The starting design is an antibody Fv that sits on the C-terminal tail of the bacterial RQC P-site tRNA stabilizing factor and on a neighboring patch of its surface. All structures here are computed, and every statement about binding is a prediction drawn from those models rather than a measurement.

Target sequence: MRLDLFLKISRLIKRRTLAKEYCEKGLVKVNGEVGKPGKKVREGDIIELETPEGYRKVEILKIPSGNVSKKEASSLYRILEERRWLE

Starting design: VH: QVQLVQSGAEVKKPGSSVKVSCKASGYTYEIEVTNWVRQAPGQGLEYLGIIVLEILVPNYNEKFKGRVTITADKSTSTAYMELSSLRSEDTAVYYCARNFRDSNRPSVSQYVWGQGTMVTVSS VL: DVVMTQSPLSLPVTLGQPASISCRSSQSLLTSNGITSLYWFQQRPGQSPRRLIYQGSNRDSGVPDRFSGSGSGTDFTLKISRVEAEDVGVYYCMQLLQLPLTFGQGTKLEIK

Here is the predicted structure of the unmutated complex.
Amino acid sequence: MRLDLFLKISRLIKRRTLAKEYCEKGLVKVNGEVGKPGKKVREGDIIELETPEGYRKVEILKIPSGNVSKKEASSLYRILEERRWLE
Amino acid sequence: QVQLVQSGAEVKKPGSSVKVSCKASGYTYEIEVTNWVRQAPGQGLEYLGIIVLEILVPNYNEKFKGRVTITADKSTSTAYMELSSLRSEDTAVYYCARNFRDSNRPSVSQYVWGQGTMVTVSS
Amino acid sequence: DVVMTQSPLSLPVTLGQPASISCRSSQSLLTSNGITSLYWFQQRPGQSPRRLIYQGSNRDSGVPDRFSGSGSGTDFTLKISRVEAEDVGVYYCMQLLQLPLTFGQGTKLEIK
Repeated sequence: MRLDLFLKISRLIKRRTLAKEYCEKGLVKVNGEVGKPGKKVREGDIIELETPEGYRKVEILKIPSGNVSKKEASSLYRILEERRWLE
Repeated sequence: QVQLVQSGAEVKKPGSSVKVSCKASGYTYEIEVTNWVRQAPGQGLEYLGIIVLEILVPNYNEKFKGRVTITADKSTSTAYMELSSLRSEDTAVYYCARNFRDSNRPSVSQYVWGQGTMVTVSS
Repeated sequence: DVVMTQSPLSLPVTLGQPASISCRSSQSLLTSNGITSLYWFQQRPGQSPRRLIYQGSNRDSGVPDRFSGSGSGTDFTLKISRVEAEDVGVYYCMQLLQLPLTFGQGTKLEIK
């Protein structure tokens, strides 16, 4: 699955166009390397992302076959590290 | 101690734009977040947006999206807020406020406000 | 958006008496890390705001111990144990749980 699509489906980033923008700005890393929007991701990959809200490091647990509910989206990954900028 | 110094008061006509600067004097922290807040005469505080200096990606209040542009210059420790298509109801004091984090003291942050910039929009 | 509601909006107080300001949020301000994302600011007449309380109950540097913050979830209180003349001003609560940042309407504290 494309990185930008996974970020949107998992709701780690709200919109796919915003996910593409963050990838292009170098704010998203896959296994320690800056990930382009079209990079294919798989289970076990480590994603790091920086947004205005903060920093997150996650492990992909499941690649869905399509869209998922809000409730299921959080089950697609495990949070390894999280830091808010303002706190 | 860090101090935030904002640019001076401005008088603007409706339909024009204003750009307010906010410069930190002192030293640079590892993580800096600049918030922009306004206060109309006799009114409360209203959030405009933020920029995280480390990533230079802003977030805007949807109420102002399309009219507010927030940028920063890391080399001068200066953040900017530009408000376009000014209306009389945009008359307010505009504040920057910065949250600072030191990597050596990550559990304690400082939160400092600028002196405010009065923007008057009148025909 | 998280709606922040303060009461009272006007608070006349006799010098030396206690004062209490309430702030209510439209949703819980408790983060997944157990942090209460609620902040109190004081704005004296003609001045910029300053932070009094961070993360619900922690006093900022240089804030007198007569100021205290309490509460959890959606209901929060700022208390001044004995009001002094320098406490005149407007007090705001603010949430940092999510963007956009939102403030209460403000509570104007006056000496009667």

Numbering is sequential along each chain and follows no antibody scheme. Binder residues are marked VH or VL, and all others belong to the target.

VH V52, I55, V57 and N59, all in CDR-H2, cover a patch formed by target Y22, L27, E50, T51 and P52, while VH E54 lies near E50 and VL L99 rests against P52 and E53. Along the tail, W85 meets VH I31, V33 and V52, and L86 nestles among VH V33, VH N99, VL L96 and VL L101. Hydrogen bonds join the backbones of VL L96 and L97 to target R84, VH N99 to the L86 backbone, and VL S37 to E87. Each round mutates the parent sequence, meaning the best design up to that point.

Round 1 makes VH N35Y + VL L96H, and predicted binding is essentially unchanged. The tyrosine packs against target L86, which the asparagine only grazes. The histidine stays on L86 but loses the backbone hydrogen bond to R84. Elsewhere, VL T31 gains contact with R84 and VH N99 loses its bond to L86. Gains and losses may cancel, and neither mutation is kept.

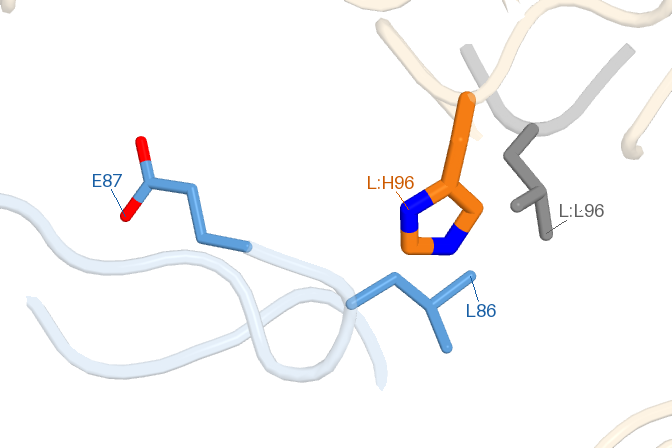
VL L96H is shown with target L86 and E87, with the old side chain in gray, the new one in orange and target residues in blue. Each close-up shows one of several predicted models, with close polar atoms joined by dashes; some don't hold up in repeat predictions, and the text doesn't count them.

In round 2, VH V52E + VL S37G is predicted to diminish binding sharply. The parent's valine lies against target P52 and W85, and its serine hydrogen-bonds to E87. The variant cannot be placed reliably, so its contacts are unknown. A carboxylate between two largely nonpolar rings is plausibly costly, as is removal of the serine hydroxyl.

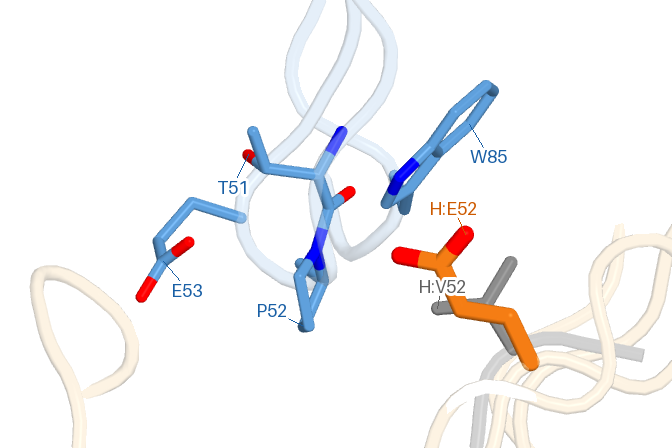
VH V52E is shown with target T51, P52, E53 and W85, with the variant laid onto the earlier design's pose.

Round 3 tests VH E54H alone, which is predicted to boost binding. The glutamate sits close to the negative charge of target E50, whereas the histidine packs against W85. The benefit probably comes from relieving that repulsion and offering a ring to the tryptophan. This variant becomes the parent sequence.

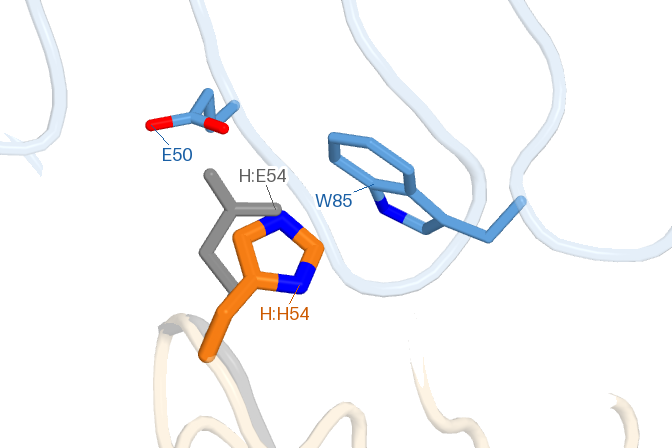
VH E54H appears beside target E50 and W85.

With VH V52I + VH I55Y + VL I35R in round 4, predicted binding is much weaker. In the parent, VH V52 contacts target P52 and W85, VH I55 fits against target L27, E50 and T51, and VL I35 only brushes E87. No dependable binding geometry emerges for the variant. Enlarging two CDR-H2 side chains may crowd the patch, though the arginine's effect cannot be separated out.

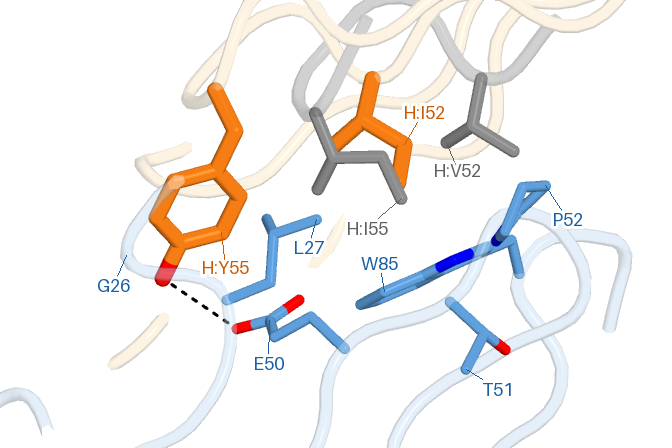
VH I55Y and VH V52I are drawn with target G26, L27, E50, T51, P52 and W85.

The round 5 variant, VH V52L + VL Q55N, is expected to be a weaker binder. It replaces the valine on target P52 and W85 and a glutamine that hardly reaches E87, and its placement is uncertain. Leucine preserves hydrophobicity, so size and branching may matter at VH 52, although the shorter VL amide could also contribute.

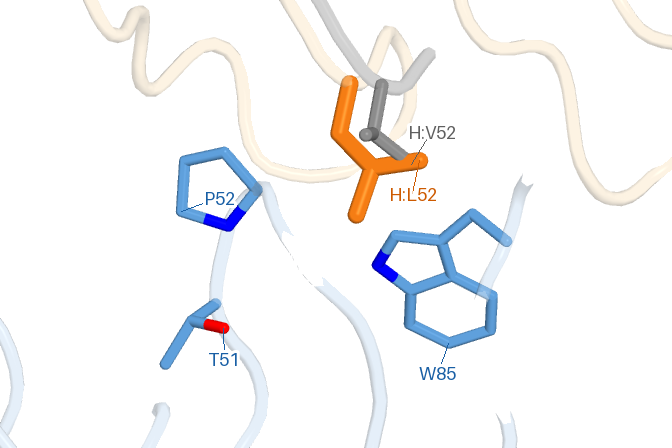
VH V52L is shown near target T51, P52 and W85.

Round 6 introduces VL L99K + VL L101Y, and predicted binding is weaker. The lysine forms a salt bridge with target E53 in place of the leucine's packing on P52 and E53, and the tyrosine retains contact with L86. The new ion pair may not repay the lost nonpolar contact and the cost of shedding water, or tyrosine may fit L86 less well.

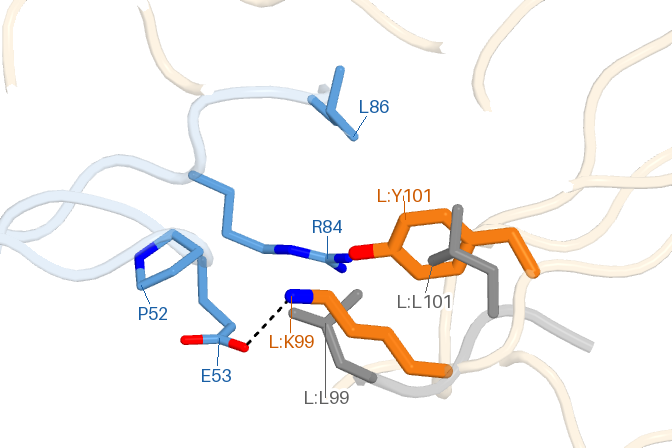
VL L99K and VL L101Y appear with target P52, E53, R84 and L86.

In round 7, VH I55M + VL L99F is predicted to diminish binding greatly. The isoleucine covers target L27, E50 and T51, and the leucine covers the adjoining P52 and E53. The variant yields no trustworthy model of the complex. Both replacements are hydrophobic, which suggests that this surface is sensitive to side-chain shape as well.

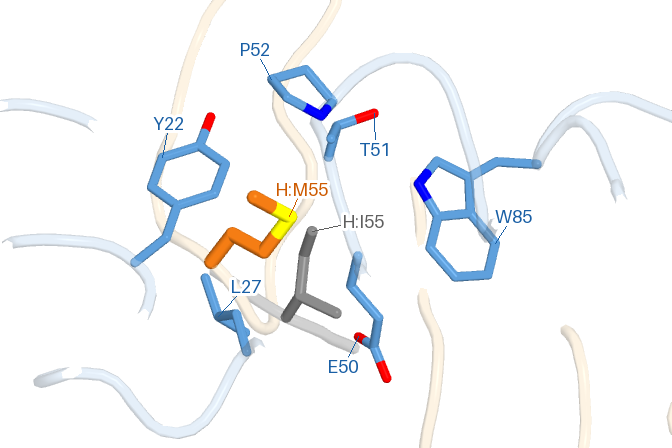
VH I55M is drawn among target Y22, L27, E50, T51, P52 and W85.

Round 8 pairs VH V33M + VL Q55Y, giving an expected weaker binder. The methionine reaches target W85 as well as L86, where the parent's valine contacts only L86. The tyrosine packs against E87, which the glutamine merely skims, and VH E62 gains a salt bridge with R15. These added contacts do not explain the result.

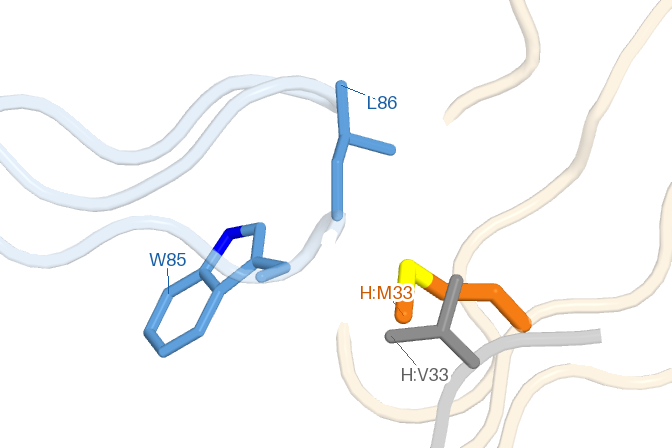
VH V33M is shown with target W85 and L86.

For VH N99P + VL L101G in round 9, predicted binding is weaker. Both original residues lie against target L86, and the variant has no well-defined position on the target. Glycine removes part of the leucine's surroundings and proline constrains the CDR-H3 backbone, so either could disrupt the site that holds L86.

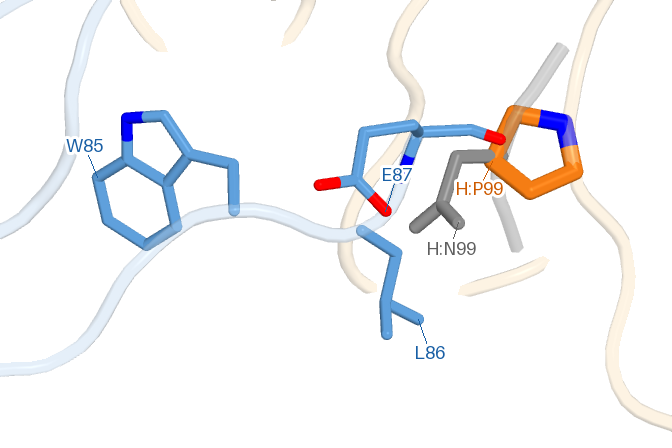
VH N99P appears alongside target W85, L86 and E87.

Round 10 makes VH T34S + VL L96M, which is predicted to boost binding. Neither residue at VH 34 contacts the target consistently. The methionine keeps the packing on L86 and regains the backbone hydrogen bond to R84, which is present at the start but absent in the current parent. Its flexible side chain may let the loop settle better, although an indirect effect of the serine is possible. Both mutations join VH E54H in the parent sequence.

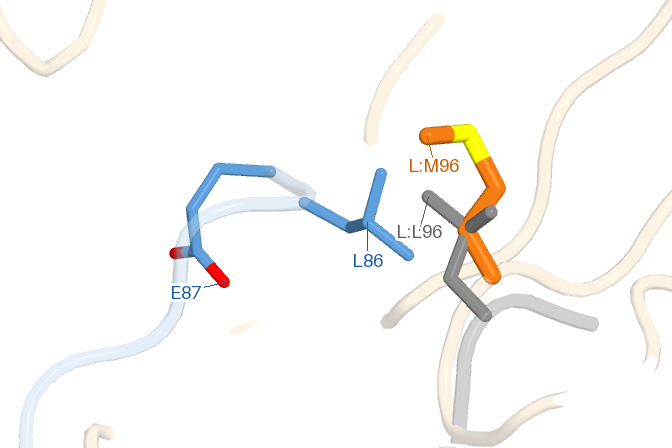
VL L96M is drawn with target L86 and E87.

In round 11, VH N59L + VH N99F + VL Y39F is expected to give a weaker binder. VH 59 still packs against target P52, VL 39 still meets E87, and VH 99 remains only lightly engaged with the tail. VH F100 and R101 gain contacts with target W85, and VL M96 with E87, while VH V33 loses L86. Each mutation removes a polar group, but the contacts offer no clear cause.

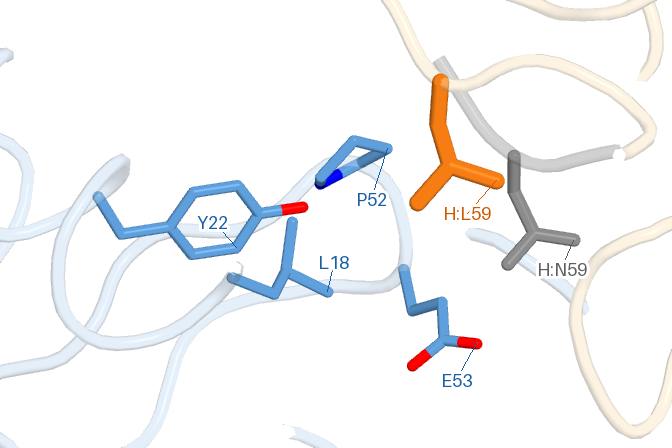
VH N59L is shown with target L18, Y22, P52 and E53.

Round 12 tests VH V57W + VL L99V, and predicted binding is weaker. The tryptophan keeps the valine's contacts with target Y22 and P52 and spreads onto L18, E21, K25 and L27. However, the shortened VL 99 no longer holds P52 and E53, and VH N59 also loses P52. The wider footprint apparently fails to compensate for poorer enclosure of that proline.

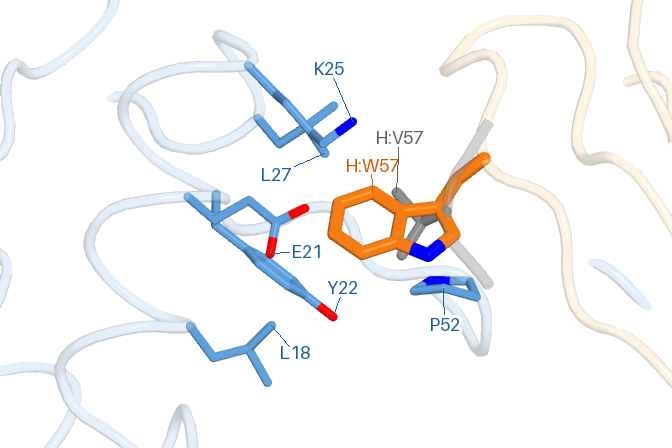
VH V57W appears among target L18, E21, Y22, K25, L27 and P52.

The round 13 combination, VH I50M + VH I55F + VL L97K, is predicted to diminish binding. The phenylalanine adds target Y22 and P52 to the isoleucine's contacts, but VH V52 and VH N59 lose P52, and VH V57 loses Y22. VH 50 shifts its glancing contact from P52 to L86, and VL 97 keeps its backbone bond to R84. The ring may displace its neighbors, at a cost that new hydrogen bonds to R84 and the E87 backbone do not offset.

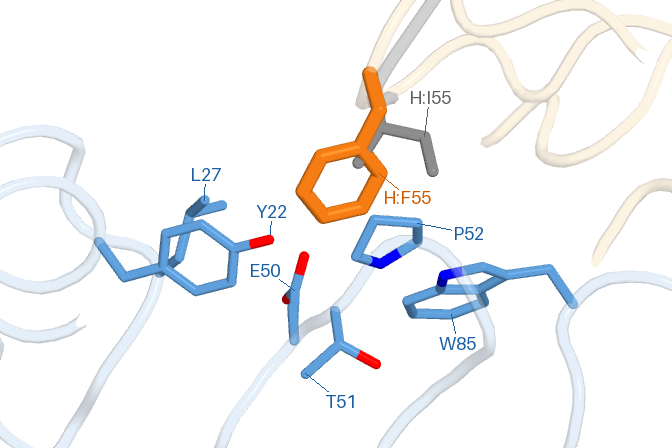
VH I55F is shown with target Y22, L27, E50, T51, P52 and W85, with the old binder laid onto the new pose.

With VH I31R + VH R105P + VL S37Y in round 14, predicted binding is stronger. The tyrosine packs against target R84, which the parent's serine scarcely reaches. The new arginine preserves the isoleucine's contact with W85 despite lying near positively charged R83, and VH 105 has no stable target contact before or after. Target E87 gains a salt bridge with VH R101, and its backbone gains hydrogen bonds with VH N99 and VH S109. The proline may shape CDR-H3 for this grip, but no single mutation can be credited. All three enter the parent sequence.

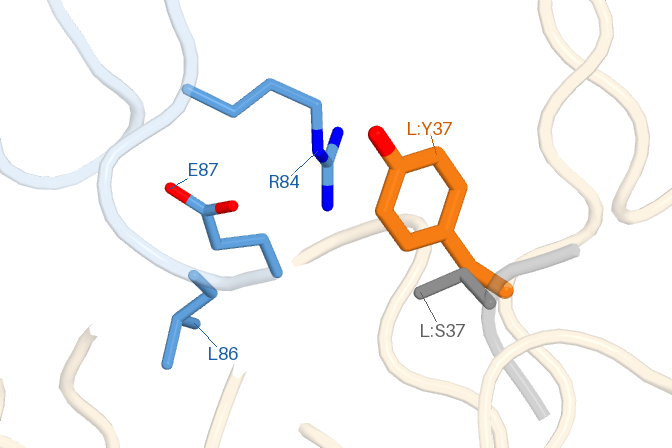
VL S37Y is drawn with target R84, L86 and E87.

Round 15 introduces VH V57N + VL Y37E, and the variant is expected to be a far weaker binder. The asparagine keeps target P52 but trades Y22 for L27. The glutamate replaces packing on R84 with a salt bridge, yet also brings negative charge close to E87. VH R101 loses its salt bridge, the VH N99 hydrogen bond moves from E87 to W85, and VH I55 loses T51, although VH I50 gains P52. Repulsion at the tail and a more polar CDR-H2 are both plausible causes.

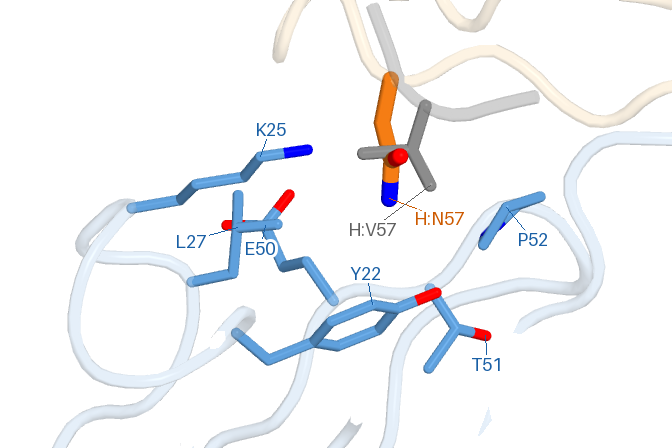
VH V57N appears with target Y22, K25, L27, E50, T51 and P52.

In round 16, VH H54F + VL L101P is predicted to diminish binding. In this parent the histidine both packs against target W85 and hydrogen-bonds to E50, and phenylalanine retains only the packing. The proline gives up the leucine's contact with L86. VH I55 also loses T51, and VH N99 and VH S109 lose interactions with E87. Either the missing polar ring or a loosened tail could be responsible.

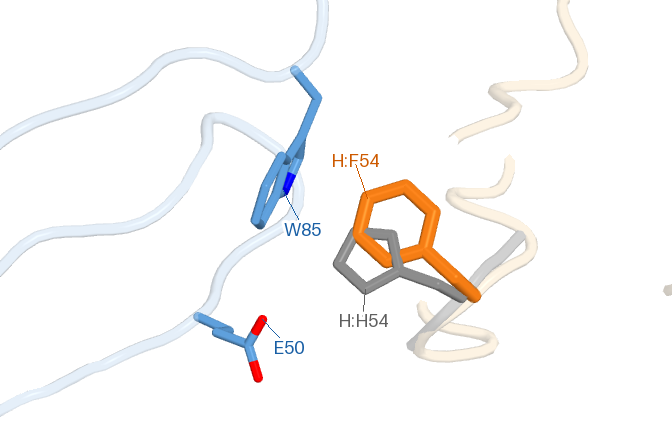
VH H54F is shown beside target E50 and W85.

Round 17 combines VH I55D + VH N59P + VH R101Q, and predicted binding is far weaker. In the parent, the isoleucine covers target L27, E50 and T51, the asparagine touches P52, and the arginine pairs with E87. The variant's placement is too uncertain to assign contacts. Aspartate would put a like charge beside E50, proline could distort CDR-H2, and glutamine cannot form the salt bridge.

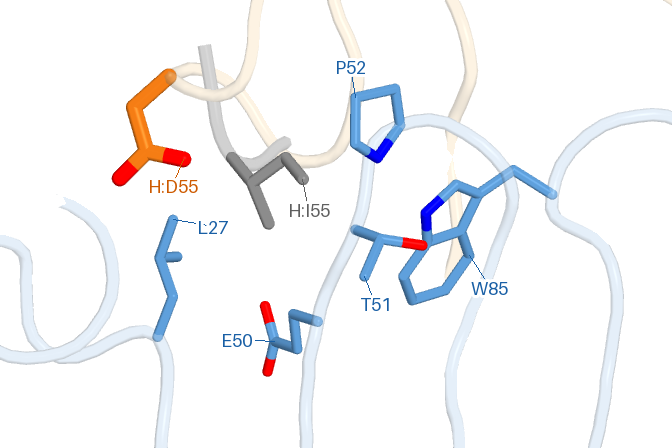
VH I55D is drawn with target L27, E50, T51, P52 and W85.

In round 18, VH S109G + VL Q98M is predicted to diminish binding severely. The serine packs against target E87 and hydrogen-bonds to its backbone, and glycine does neither. The methionine loses the glutamine's faint contact with R84, while VH N99 releases both L86 and E87. The serine may help organize CDR-H3 around the tail, although it is not tested alone.

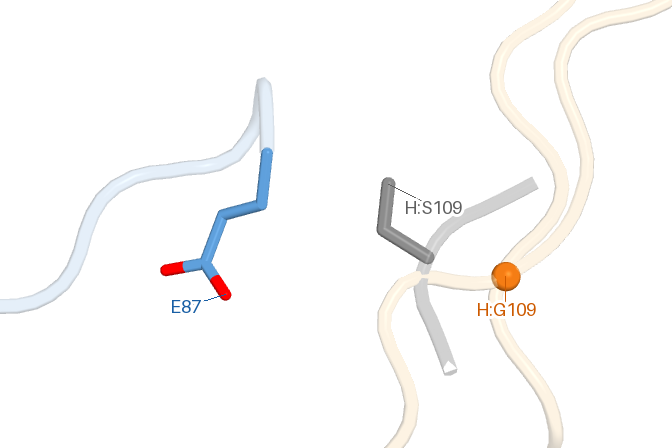
VH S109G is shown next to target E87.

The best design overall is the round 14 variant, which is expected to be a much stronger binder than the starting design, with moderate confidence in its modeled interface. It carries VH I31R + VH T34S + VH E54H + VH R105P + VL S37Y + VL L96M.

Final design: VH: QVQLVQSGAEVKKPGSSVKVSCKASGYTYEREVSNWVRQAPGQGLEYLGIIVLHILVPNYNEKFKGRVTITADKSTSTAYMELSSLRSEDTAVYYCARNFRDSNPPSVSQYVWGQGTMVTVSS VL: DVVMTQSPLSLPVTLGQPASISCRSSQSLLTSNGITYLYWFQQRPGQSPRRLIYQGSNRDSGVPDRFSGSGSGTDFTLKISRVEAEDVGVYYCMQMLQLPLTFGQGTKLEIK

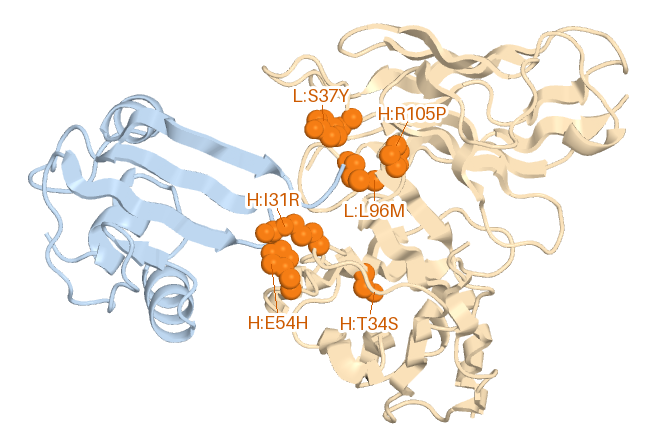
The whole final complex is shown with the target in pale blue, the binder in pale orange and the side chains that differ from the start as orange spheres.

The predictions favor a binder that encloses target P52 and holds the tail from R84 to E87. Around P52 and its neighbors, they favor modest aliphatic side chains, namely valine at VH 52 and 57, isoleucine at VH 55 and leucine at VL 99, with VH N59 alongside. At VH 54 they prefer histidine to glutamate, probably because it can pack against W85 and hydrogen-bond to E50. This is the only preference isolated by a single mutation, and the others are inferred from combinations.

Along the tail, the favored arrangement places VH R31, V33 and V52 against target W85, and nonpolar VH V33, VL M96 and VL L101 around L86. Target R84 takes an aromatic neighbor at VL 37 and backbone hydrogen bonds from VL 96 and 97. Target E87 takes a positive charge at VH 101 and hydrogen-bonding side chains at VH 99, VH 109, VL 39 and VL 55. The predictions disfavor acidic residues near E50, P52 or E87, bulkier side chains on the P52 patch, and glycine or proline in place of residues that hold the tail. An extra contact or salt bridge is not expected to help when it comes at the expense of these interactions.